Engineer: The target is UPF0235 protein NCTC11991_03287 from Legionella, possibly just one domain of it. The binder is an antibody Fv.

Target sequence: MIYLYPWYKQKDNGLILSLLIQPGAKCNQVVGAVGEELKIKIAAPSIEDKANMELVRYLSVLFKVPKSQIKIKRGLKSRHKIIEVIGCGVDALQWCKIKE

Starting design: VH: QVQLVESGGGVVRPGRSLRLSCAASGFDFDFKNMNWVRQAPGKGLEWVAYINSGGNTKYYRDSVKGRFTISRDDSKNTLYLQMNSLRTEDTAVYYCARFSYVSVGGDDYLQTIDVWGLGTTVTVSS VL: DIVMTQSPLSLSVTPGEPASISCRSSQSLLHEKGNNLLDWYLQKPGHSPQLLIYLASNRASGVPDRFSGSGSGTEYTLKISRVEAEDVGVYYCMQLLKVPLTFGQGTKLEIK

Folding the sequences together gives this model.
């Protein structure tokens, strides 16, 4: 069995992501896989609330879903985060060239 | 430390059921694809079933289809194998086994079974 | 189903001597990206299996460099350059190309 990337899993009604967040960047950017996580640069200070808010906004843009469908499940105060994106499938990952 | 510990084995008569559990620790079970592999006494290894990390893709060897169900509970870090209508040929040590990703260049990944549990023994006899 | 055939099924080796185990598949295990989807496992007496070699030629973490794997397509070889007492057990190849995943019959390695 070949599973394309270690940092996501598909659920019946959405995706779960394992992310490594770098706050304090000049711009928002998907960097790529680092170990078993997807590294994302966030253009917000490392103050937890601001970086988390900007992360949710950025993912809303990438996945084309409302911010209310993006939940930080674990790691609210950590650079290592588990994120749920509700109401999408693997097709919503086209922005990172997911292979099947 | 990464560990898989199976339980739920036992001695049962043909036609009965058993439920095997595999407790995972030391790694992010939520994102791992998992397998059951068995070994009859004095025999080789035989793959039984697979479940992906999302729990929505399952595969079975033909001889257990319709009788066995693989499942997972990510909130308990536990893999399950429900074994119904057991037969004497199902007698084996049952291992749970973890797939892990290996990079093969660029953004491509493949998987290998890198961690095996301790095994639990199922004996089906009259 | 892909049939995996190992040879020999048993071998007895003097310590310090080399050993070689072959595995043949009923169809090519070469993935279109160039990887050979074959792993090698060792099951020591009384223990669960452990990964030795993945994708035909890569040693798993902690595996001594006296173990090496080679081959492509339908034919694969595991070599032990100098067998030690701790190497006793049963060696299995396994293909990862297609479900159902399938193992070779096993090769029992013993010390003379």
């Amino acid at each position: 069995m070949i599973y394309l990337y270690p940092w996501y899993k598909q659920k019946d009604n959405g995706l779960i992501l394992s992310l490594l967040i770098q706050p304090g960047a000049k711009c928002n950017q998907v960097v790529g896989a680092v170990g078993e996580e997807l590294k994302i640069k966030i253009a917000a200070p490392s103050i937890e609330d601001k970086a988390n808010m900007e992360l949710v906004r950025y993912l809303s843009v990438l996945f084309k879903v409302p911010k209310s469908q993006i939940k930080i499940k674990r790691g609210l105060k950590s650079r290592h985060k588990i994120i749920e994106v509700i109401g999408c499938g693997v097709d919503a990952l086209q922005w990172c060239k997911i292979k099947e | 430390q990464v560990q898989l510990v199976e339980s739920g084995g036992g001695v049962v008569r043909p036609g009965r059921s058993l439920r095997l559990s595999c407790a995972a620790s030391g790694f992010d079970f939520d994102f791992k694809n998992m397998n059951w592999v068995r070994q009859a006494p004095g025999k080789g290894l035989e793959w039984v079933a697979y479940i992906n990390s999302g729990g929505n893709t399952k595969y079975y060897r033909d001889s257990v289809k319709g009788r066995f169900t693989i499942s997972r509970d990510d909130s308990k870090n536990t893999l399950y194998l429900q074994m119904n209508s057991l037969r004497t040929e199902d007698t084996a040590v049952y291992y749970c086994a973890r797939f892990s990703y290996v990079s093969v260049g660029g953004d491509d990944y493949l998987q290998t079974i890198d961690v095996w549990g301790l095994g639990t023994t199922v004996t089906v006899s009259s | 189903d892909i049939v995996m055939t190992q040879s020999p099924l048993s071998l007895s080796v003097t310590p310090g001597e080399p050993a070689s185990i072959s595995c043949r598949s009923s169809q090519s295990l070469l993935h279109e990206k160039g990887n050979n989807l074959l792993d090698w496992y060792l099951q020591k007496p009384g223990h669960s299996p452990q990964l030795l070699i993945y994708l035909a030629s890569n040693r798993a973490s902690g595996v001594p460099d006296r173990f090496s794997g080679s081959g492509s397509g339908t034919e694969y070889t595991l070599k032990i350059s100098r067998v030690e007492a701790e190497d006793v057990g049963v060696y299995y190849c396994m293909q990862l190309l297609k479900v159902p995943l399938t193992f070779g019959q096993g090769t029992k390695l013993e010390i003379k």

Where is the site?

Analyst: It spans the target's N-terminal loop, nearby strands and a second loop around Glu36. All structures and binding effects here are computed predictions, not laboratory measurements. HC and LC mark the binder's heavy and light chains, each numbered sequentially rather than by an antibody scheme.

Engineer: In CDR-H3, HC Tyr101 rests against target Tyr3, Tyr5 and Pro6, and HC Tyr109 against the latter two. How do HC Y101W and Y109F together affect binding?

Analyst: Favourably: predicted binding improves, and this mutant becomes the current lead. HC Trp101 meets target Leu4, Tyr5 and Pro6, HC Phe109 adds target Ala33, and LC Lys33 reaches target Tyr3. Less polar rings may suit this largely hydrophobic patch, but neither mutation can take the credit alone.

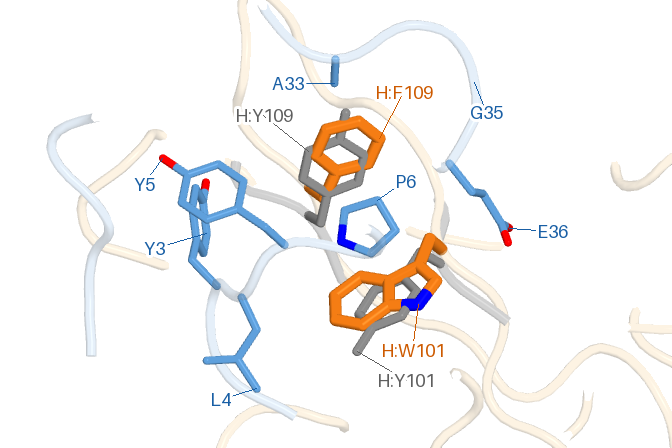
HC Y101W and Y109F near target Leu4, Tyr5, Pro6 and Ala33, with old side chains gray, new ones orange and target residues blue. Here and below, any dashes link polar atoms that lie close in one sampled model; a bond that most other predictions lack is treated as absent in the text.

Engineer: HC Ser103, also in CDR-H3, has no consistent target contact. Is HC S103R likely to strengthen binding?

Analyst: Yes, that is the prediction, and it joins the current lead. HC Arg103 hydrogen-bonds to the backbone of target Ala33, probably because arginine spans a gap that serine cannot. Meanwhile, target Tyr3 trades its contact with LC Lys33 for one with HC Asn52.

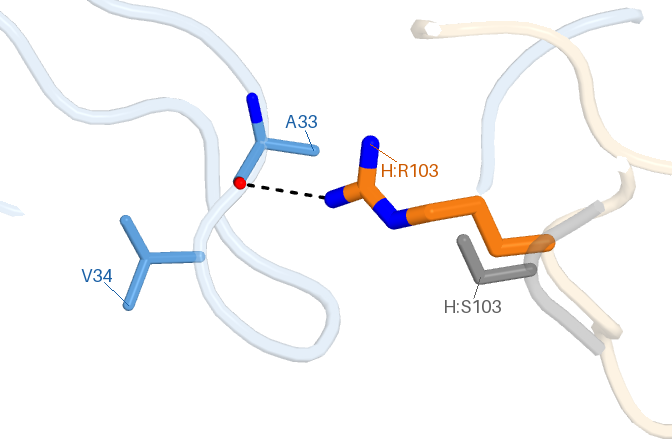
HC S103R beside target Ala33 and Val34.

Engineer: HC Ser53 in CDR-H2 lies against target Lys9. Is HC S53T a gain, a loss or neutral?

Analyst: A large predicted loss, so serine stays. The mutant has no reliable placement on the target. Threonine branches right next to the backbone, and its extra methyl may crowd this spot.

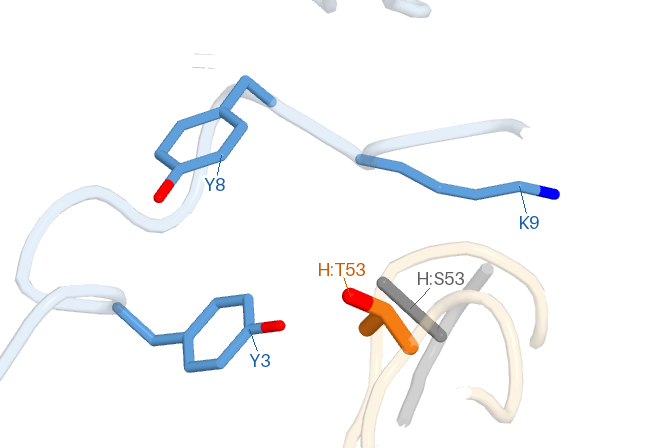
HC S53T with target Tyr3, Tyr8 and Lys9.

Engineer: Take HC F31K, G54A, T57S and W101F together. HC Phe31 in CDR-H1 nestles among target Trp7, Tyr8, Lys9, Ile16, Leu17, Ser18 and Ile82. In CDR-H2, HC Gly54 grazes target Tyr3, Lys9 and Gln10, and HC Thr57 meets target Ile2. HC Trp101 now covers target Tyr3 through Pro6. Is this mutant worse than the current lead?

Analyst: Yes, it is predicted to bind far worse, with no dependable pose, and is dropped. Putting a charge where a ring sits among hydrophobic residues is a plausible cause, though the four effects cannot be separated.

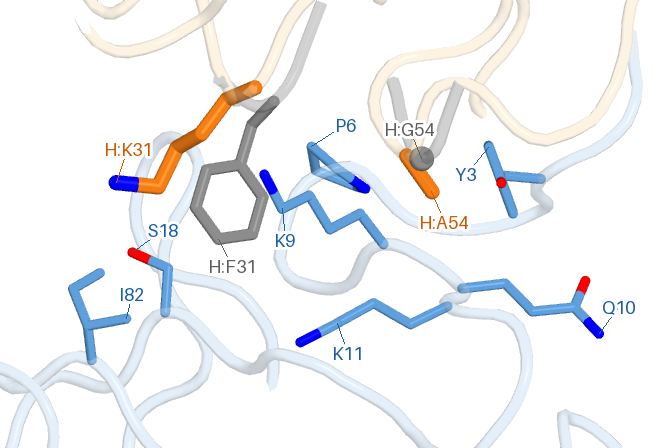
HC F31K and G54A laid onto the earlier design's pose, near target Lys9, Gln10, Ser18 and Ile82.

Engineer: HC Asp107 in CDR-H3 brushes target Tyr5, Gly32 and Ala33, while LC Leu96 in CDR-L3 has no lasting contact. Would HC D107N with LC L96Y hurt the binder's grip?

Analyst: No, predicted binding holds about steady, and the current lead is unchanged. HC Asn107 hydrogen-bonds to the backbone of target Ala33, while LC Tyr96 finds no regular partner. The new bond may merely replace one with water.

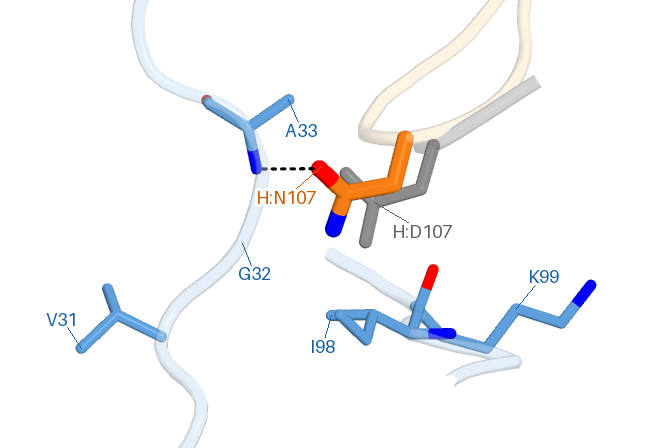
HC D107N near target Val31, Gly32 and Ala33.

Engineer: Back to HC Gly54 and its light contact with target Tyr3, Lys9 and Gln10. How would you characterise HC G54L alone?

Analyst: Very unfavourable: modelled binding suffers greatly, so glycine remains. No trustworthy pose emerges. There may be no room for a side chain, or the loop may need glycine's backbone angles. Either could also apply to the earlier alanine.

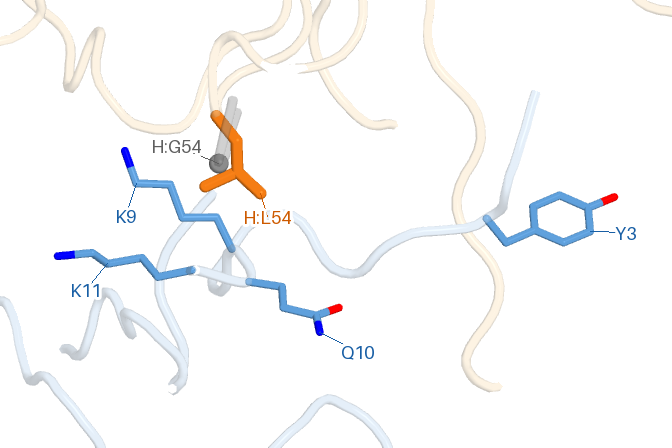
HC G54L with target Tyr3, Lys9, Gln10 and Lys11.

Engineer: HC Asp30 in CDR-H1 makes a backbone hydrogen bond to target Lys9 and a salt bridge with target Arg74. HC Asp107 skims target Tyr5, Gly32 and Ala33, HC Phe109 presses on target Tyr5, Pro6 and Ala33, and LC Val99 in CDR-L3 lacks a stable contact. Are HC D30S, D107G and F109G with LC V99T likely to strengthen binding?

Analyst: No, they are predicted to weaken it sharply, leaving no convincing pose, and the set is discarded. Losing the ring could matter, as could loosening CDR-H3 with two glycines, but no cause is isolated.

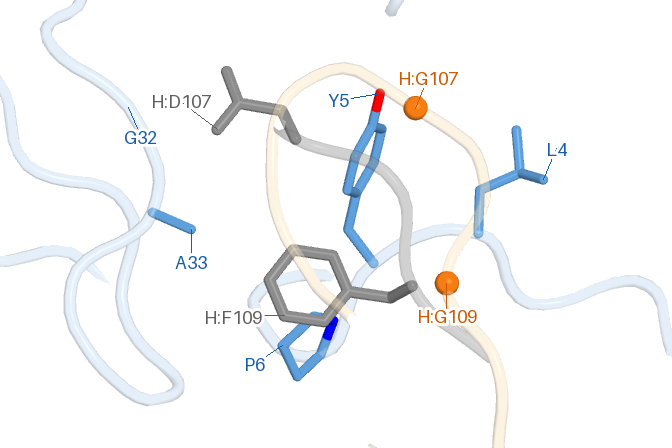
HC F109G and D107G near target Tyr5, Pro6, Gly32 and Ala33.

Engineer: HC Phe31 still contacts target Trp7 through Lys9, Ile16 through Ser18, and Ile82. Would you label HC F31W a gain, a loss or neutral?

Analyst: A predicted gain, carried into the current lead. HC Trp31 keeps all those partners except Ile82. HC Asp30 switches its salt bridge from target Arg74 to Lys9, which loses its bridge with framework residue HC Asp74. The broader ring may cover the strand surface more fully, although the contacts alone don't explain the gain.

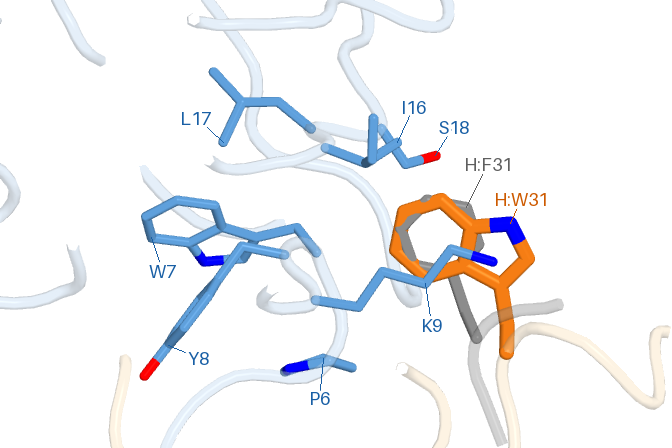
HC F31W among target Trp7, Tyr8, Lys9, Ile16, Leu17 and Ser18.

Engineer: HC Phe109 sits on target Tyr5, Pro6 and Ala33. Is the HC F109L mutant a worse binder than the current lead?

Analyst: Yes, far worse in the prediction, so phenylalanine stays. The mutant cannot be placed with confidence. Hydrophobicity alone seems insufficient: a flat ring, as in phenylalanine or the starting tyrosine, probably fits better against the target's tyrosine and proline.

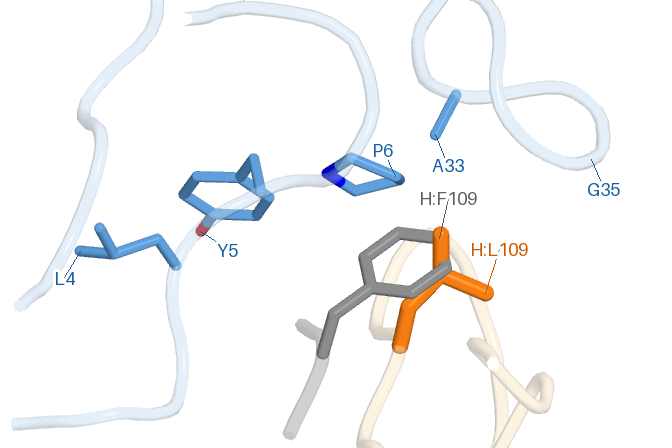
HC F109L beside target Tyr5, Pro6 and Ala33.

Engineer: HC Trp101 lies along target Tyr3 through Pro6. Would the reversion HC W101Y weaken the grip?

Analyst: No, binding is expected to stay about level, and the current lead keeps tryptophan. HC Tyr101 still covers target Leu4, Tyr5 and Pro6, so either ring seems adequate. That points to HC Y109F as the source of the first gain, though the background has since changed.

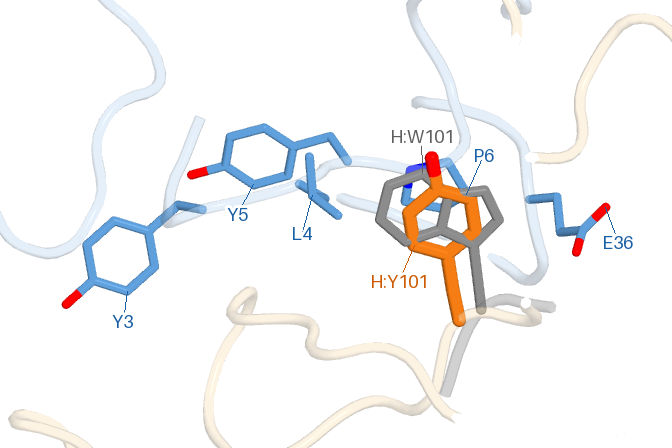
HC W101Y along target Tyr3, Leu4, Tyr5 and Pro6.

Engineer: HC Asn56 in CDR-H2 only just reaches target Gln10, Lys11 and Asp12. HC Arg103 and Asp107 now both hydrogen-bond to the backbone of target Ala33, and HC Phe109 covers target Tyr5, Pro6 and Ala33. What is the effect of combining HC N56L, R103L, D107S and F109N?

Analyst: Unfavourable: computed binding falls steeply, no credible pose remains, and none is kept. Given the leucine result at HC position 109, losing that ring may suffice, though disrupted bonds to target Ala33 could contribute.

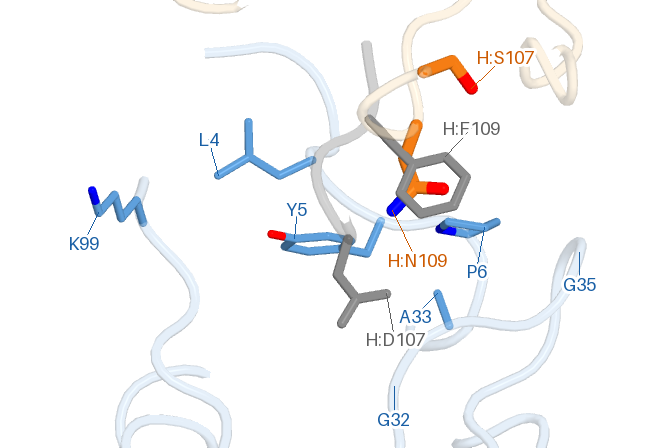
HC F109N and D107S near target Tyr5, Pro6, Gly32 and Ala33.

Engineer: With HC Asn56 at the fringe of target Gln10, Lys11 and Asp12, is HC N56I alone likely to strengthen binding?

Analyst: No, it is predicted to be roughly neutral and is not adopted. HC Ile56 sits more firmly against those residues, but they are polar and probably offer a hydrophobic side chain little reward.

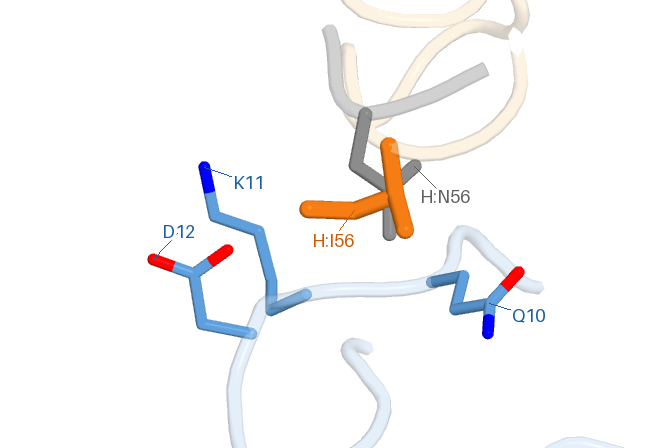
HC N56I beside target Gln10, Lys11 and Asp12.

Engineer: HC Trp31 covers target Trp7 through Lys9 and Ile16 through Ser18, while HC Gly54 now grazes target Gln10 and Lys11. Is HC W31Y with G54D a gain, a loss or neutral?

Analyst: A large predicted loss, without a settled pose, so the current lead stands. Every mutant replacing that glycine so far fares badly, so this says little about tyrosine by itself.

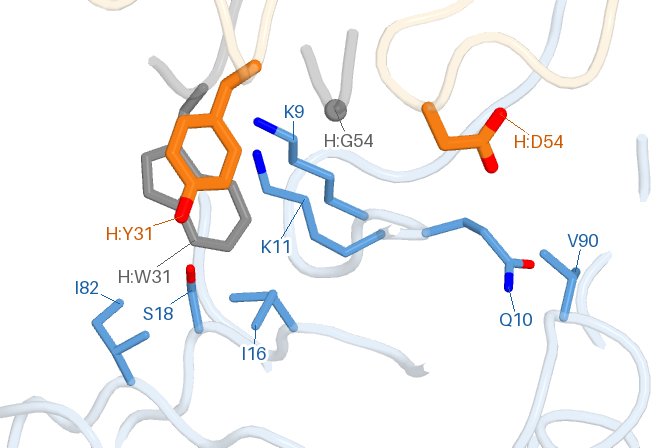
HC W31Y and G54D near target Lys9, Gln10, Lys11, Ile16 and Ser18.

Engineer: HC Asp30 holds target Lys9 by a backbone hydrogen bond and a salt bridge, and HC Ser53 leans on the same lysine. LC Leu96 brushes target Ile2, and LC Val99 has no regular partner. Is a mutant with HC D30S and S53R plus LC L96K and V99T worse than the current lead?

Analyst: No, it is predicted to bind better, and all four carry forward. HC Ser30 keeps the backbone bond to target Lys9 and replaces the salt bridge with a hydrogen bond. HC Arg53 still meets that lysine and hydrogen-bonds to the backbone of target Tyr5 and Tyr8. LC Lys96 only skims target Ile2, while LC Thr99 settles against target Met1.

Elsewhere, HC Trp101 gains target Glu36, HC Phe109 forms a backbone-to-backbone hydrogen bond with target Leu4, and LC Asn35 hydrogen-bonds to target Tyr3. Arginine, slender near its base unlike threonine, may thread through to backbone carbonyls, but the gain belongs to the whole set.

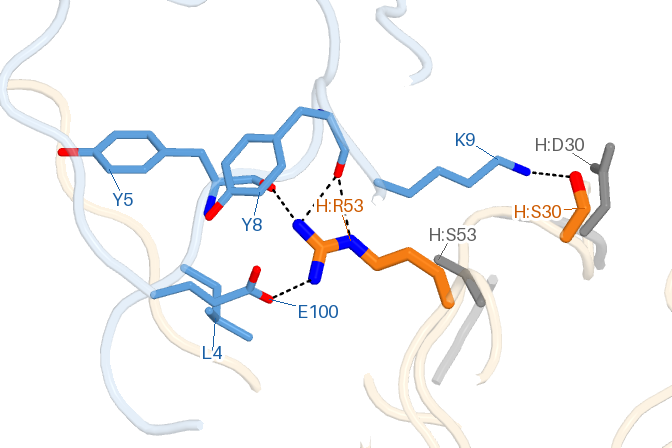
HC S53R and D30S with target Leu4, Tyr5, Tyr8 and Lys9.

Engineer: HC Trp31 still spans target Trp7 through Lys9 and Ile16 through Ser18. Would HC W31S hurt the grip?

Analyst: Yes, modelled binding weakens drastically and the placement becomes uncertain, so tryptophan stays. Serine is presumably too small and polar to cover the surface that phenylalanine or tryptophan buries.

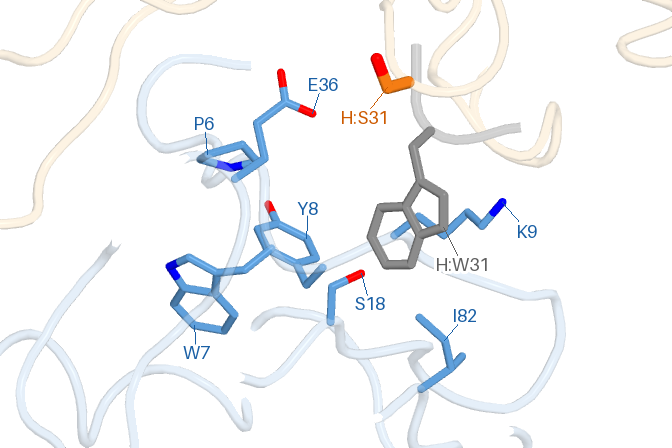
HC W31S near target Trp7, Tyr8, Lys9 and Ser18.

Engineer: HC Arg53 bonds to the backbone of target Tyr5 and Tyr8 and lies against Lys9. How does HC R53W affect binding?

Analyst: Unfavourably: predicted binding suffers badly, with no reliable pose, and arginine is retained. Since serine and arginine are accommodated but threonine and tryptophan are not, the space is probably narrow, admitting length but not bulk near the backbone.

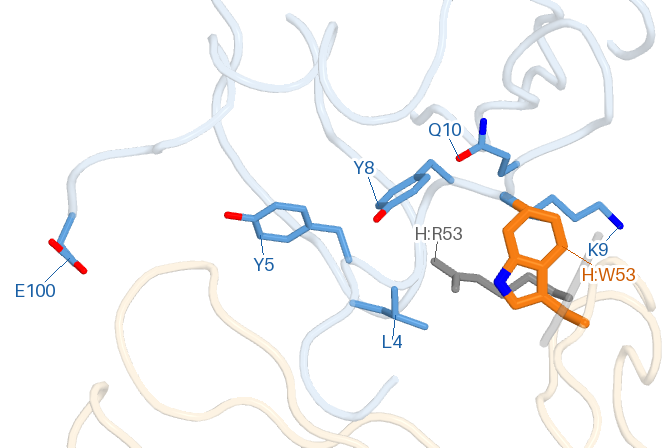
HC R53W beside target Tyr5, Tyr8 and Lys9.

Engineer: Which design is best overall?

Analyst: The current lead, carrying HC D30S, F31W, S53R, Y101W, S103R and Y109F with LC L96K and V99T. It is predicted to bind far better than the start, with moderate confidence in the interface.

Final design: VH: QVQLVESGGGVVRPGRSLRLSCAASGFDFSWKNMNWVRQAPGKGLEWVAYINRGGNTKYYRDSVKGRFTISRDDSKNTLYLQMNSLRTEDTAVYYCARFSWVRVGGDDFLQTIDVWGLGTTVTVSS VL: DIVMTQSPLSLSVTPGEPASISCRSSQSLLHEKGNNLLDWYLQKPGHSPQLLIYLASNRASGVPDRFSGSGSGTEYTLKISRVEAEDVGVYYCMQKLKTPLTFGQGTKLEIK

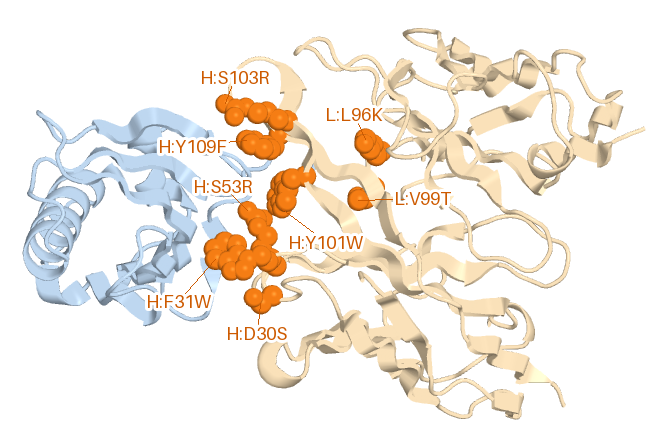
The whole final complex, with the target pale blue, the binder pale orange and side chains that differ from the start as orange spheres.

Engineer: What does this target want from a binder?

Analyst: The predictions favour two aromatic anchors: a large ring at HC 31 against the target's strands, with tryptophan ahead of phenylalanine, and phenylalanine at HC 109 over target Tyr5, Pro6 and Ala33. HC 101 accepts tryptophan or tyrosine. They also favour long hydrogen-bond donors that reach the target's backbone: arginine at HC 103 and, less certainly, at HC 53. The light chain helps enclose target Met1 through Tyr3, though no mutation there is tested alone.

They argue against non-aromatic residues at either anchor, threonine or a bulky ring at HC 53, and replacing HC Gly54. Added contact at the polar rim, as at HC 56 or HC 107, brings no clear predicted benefit.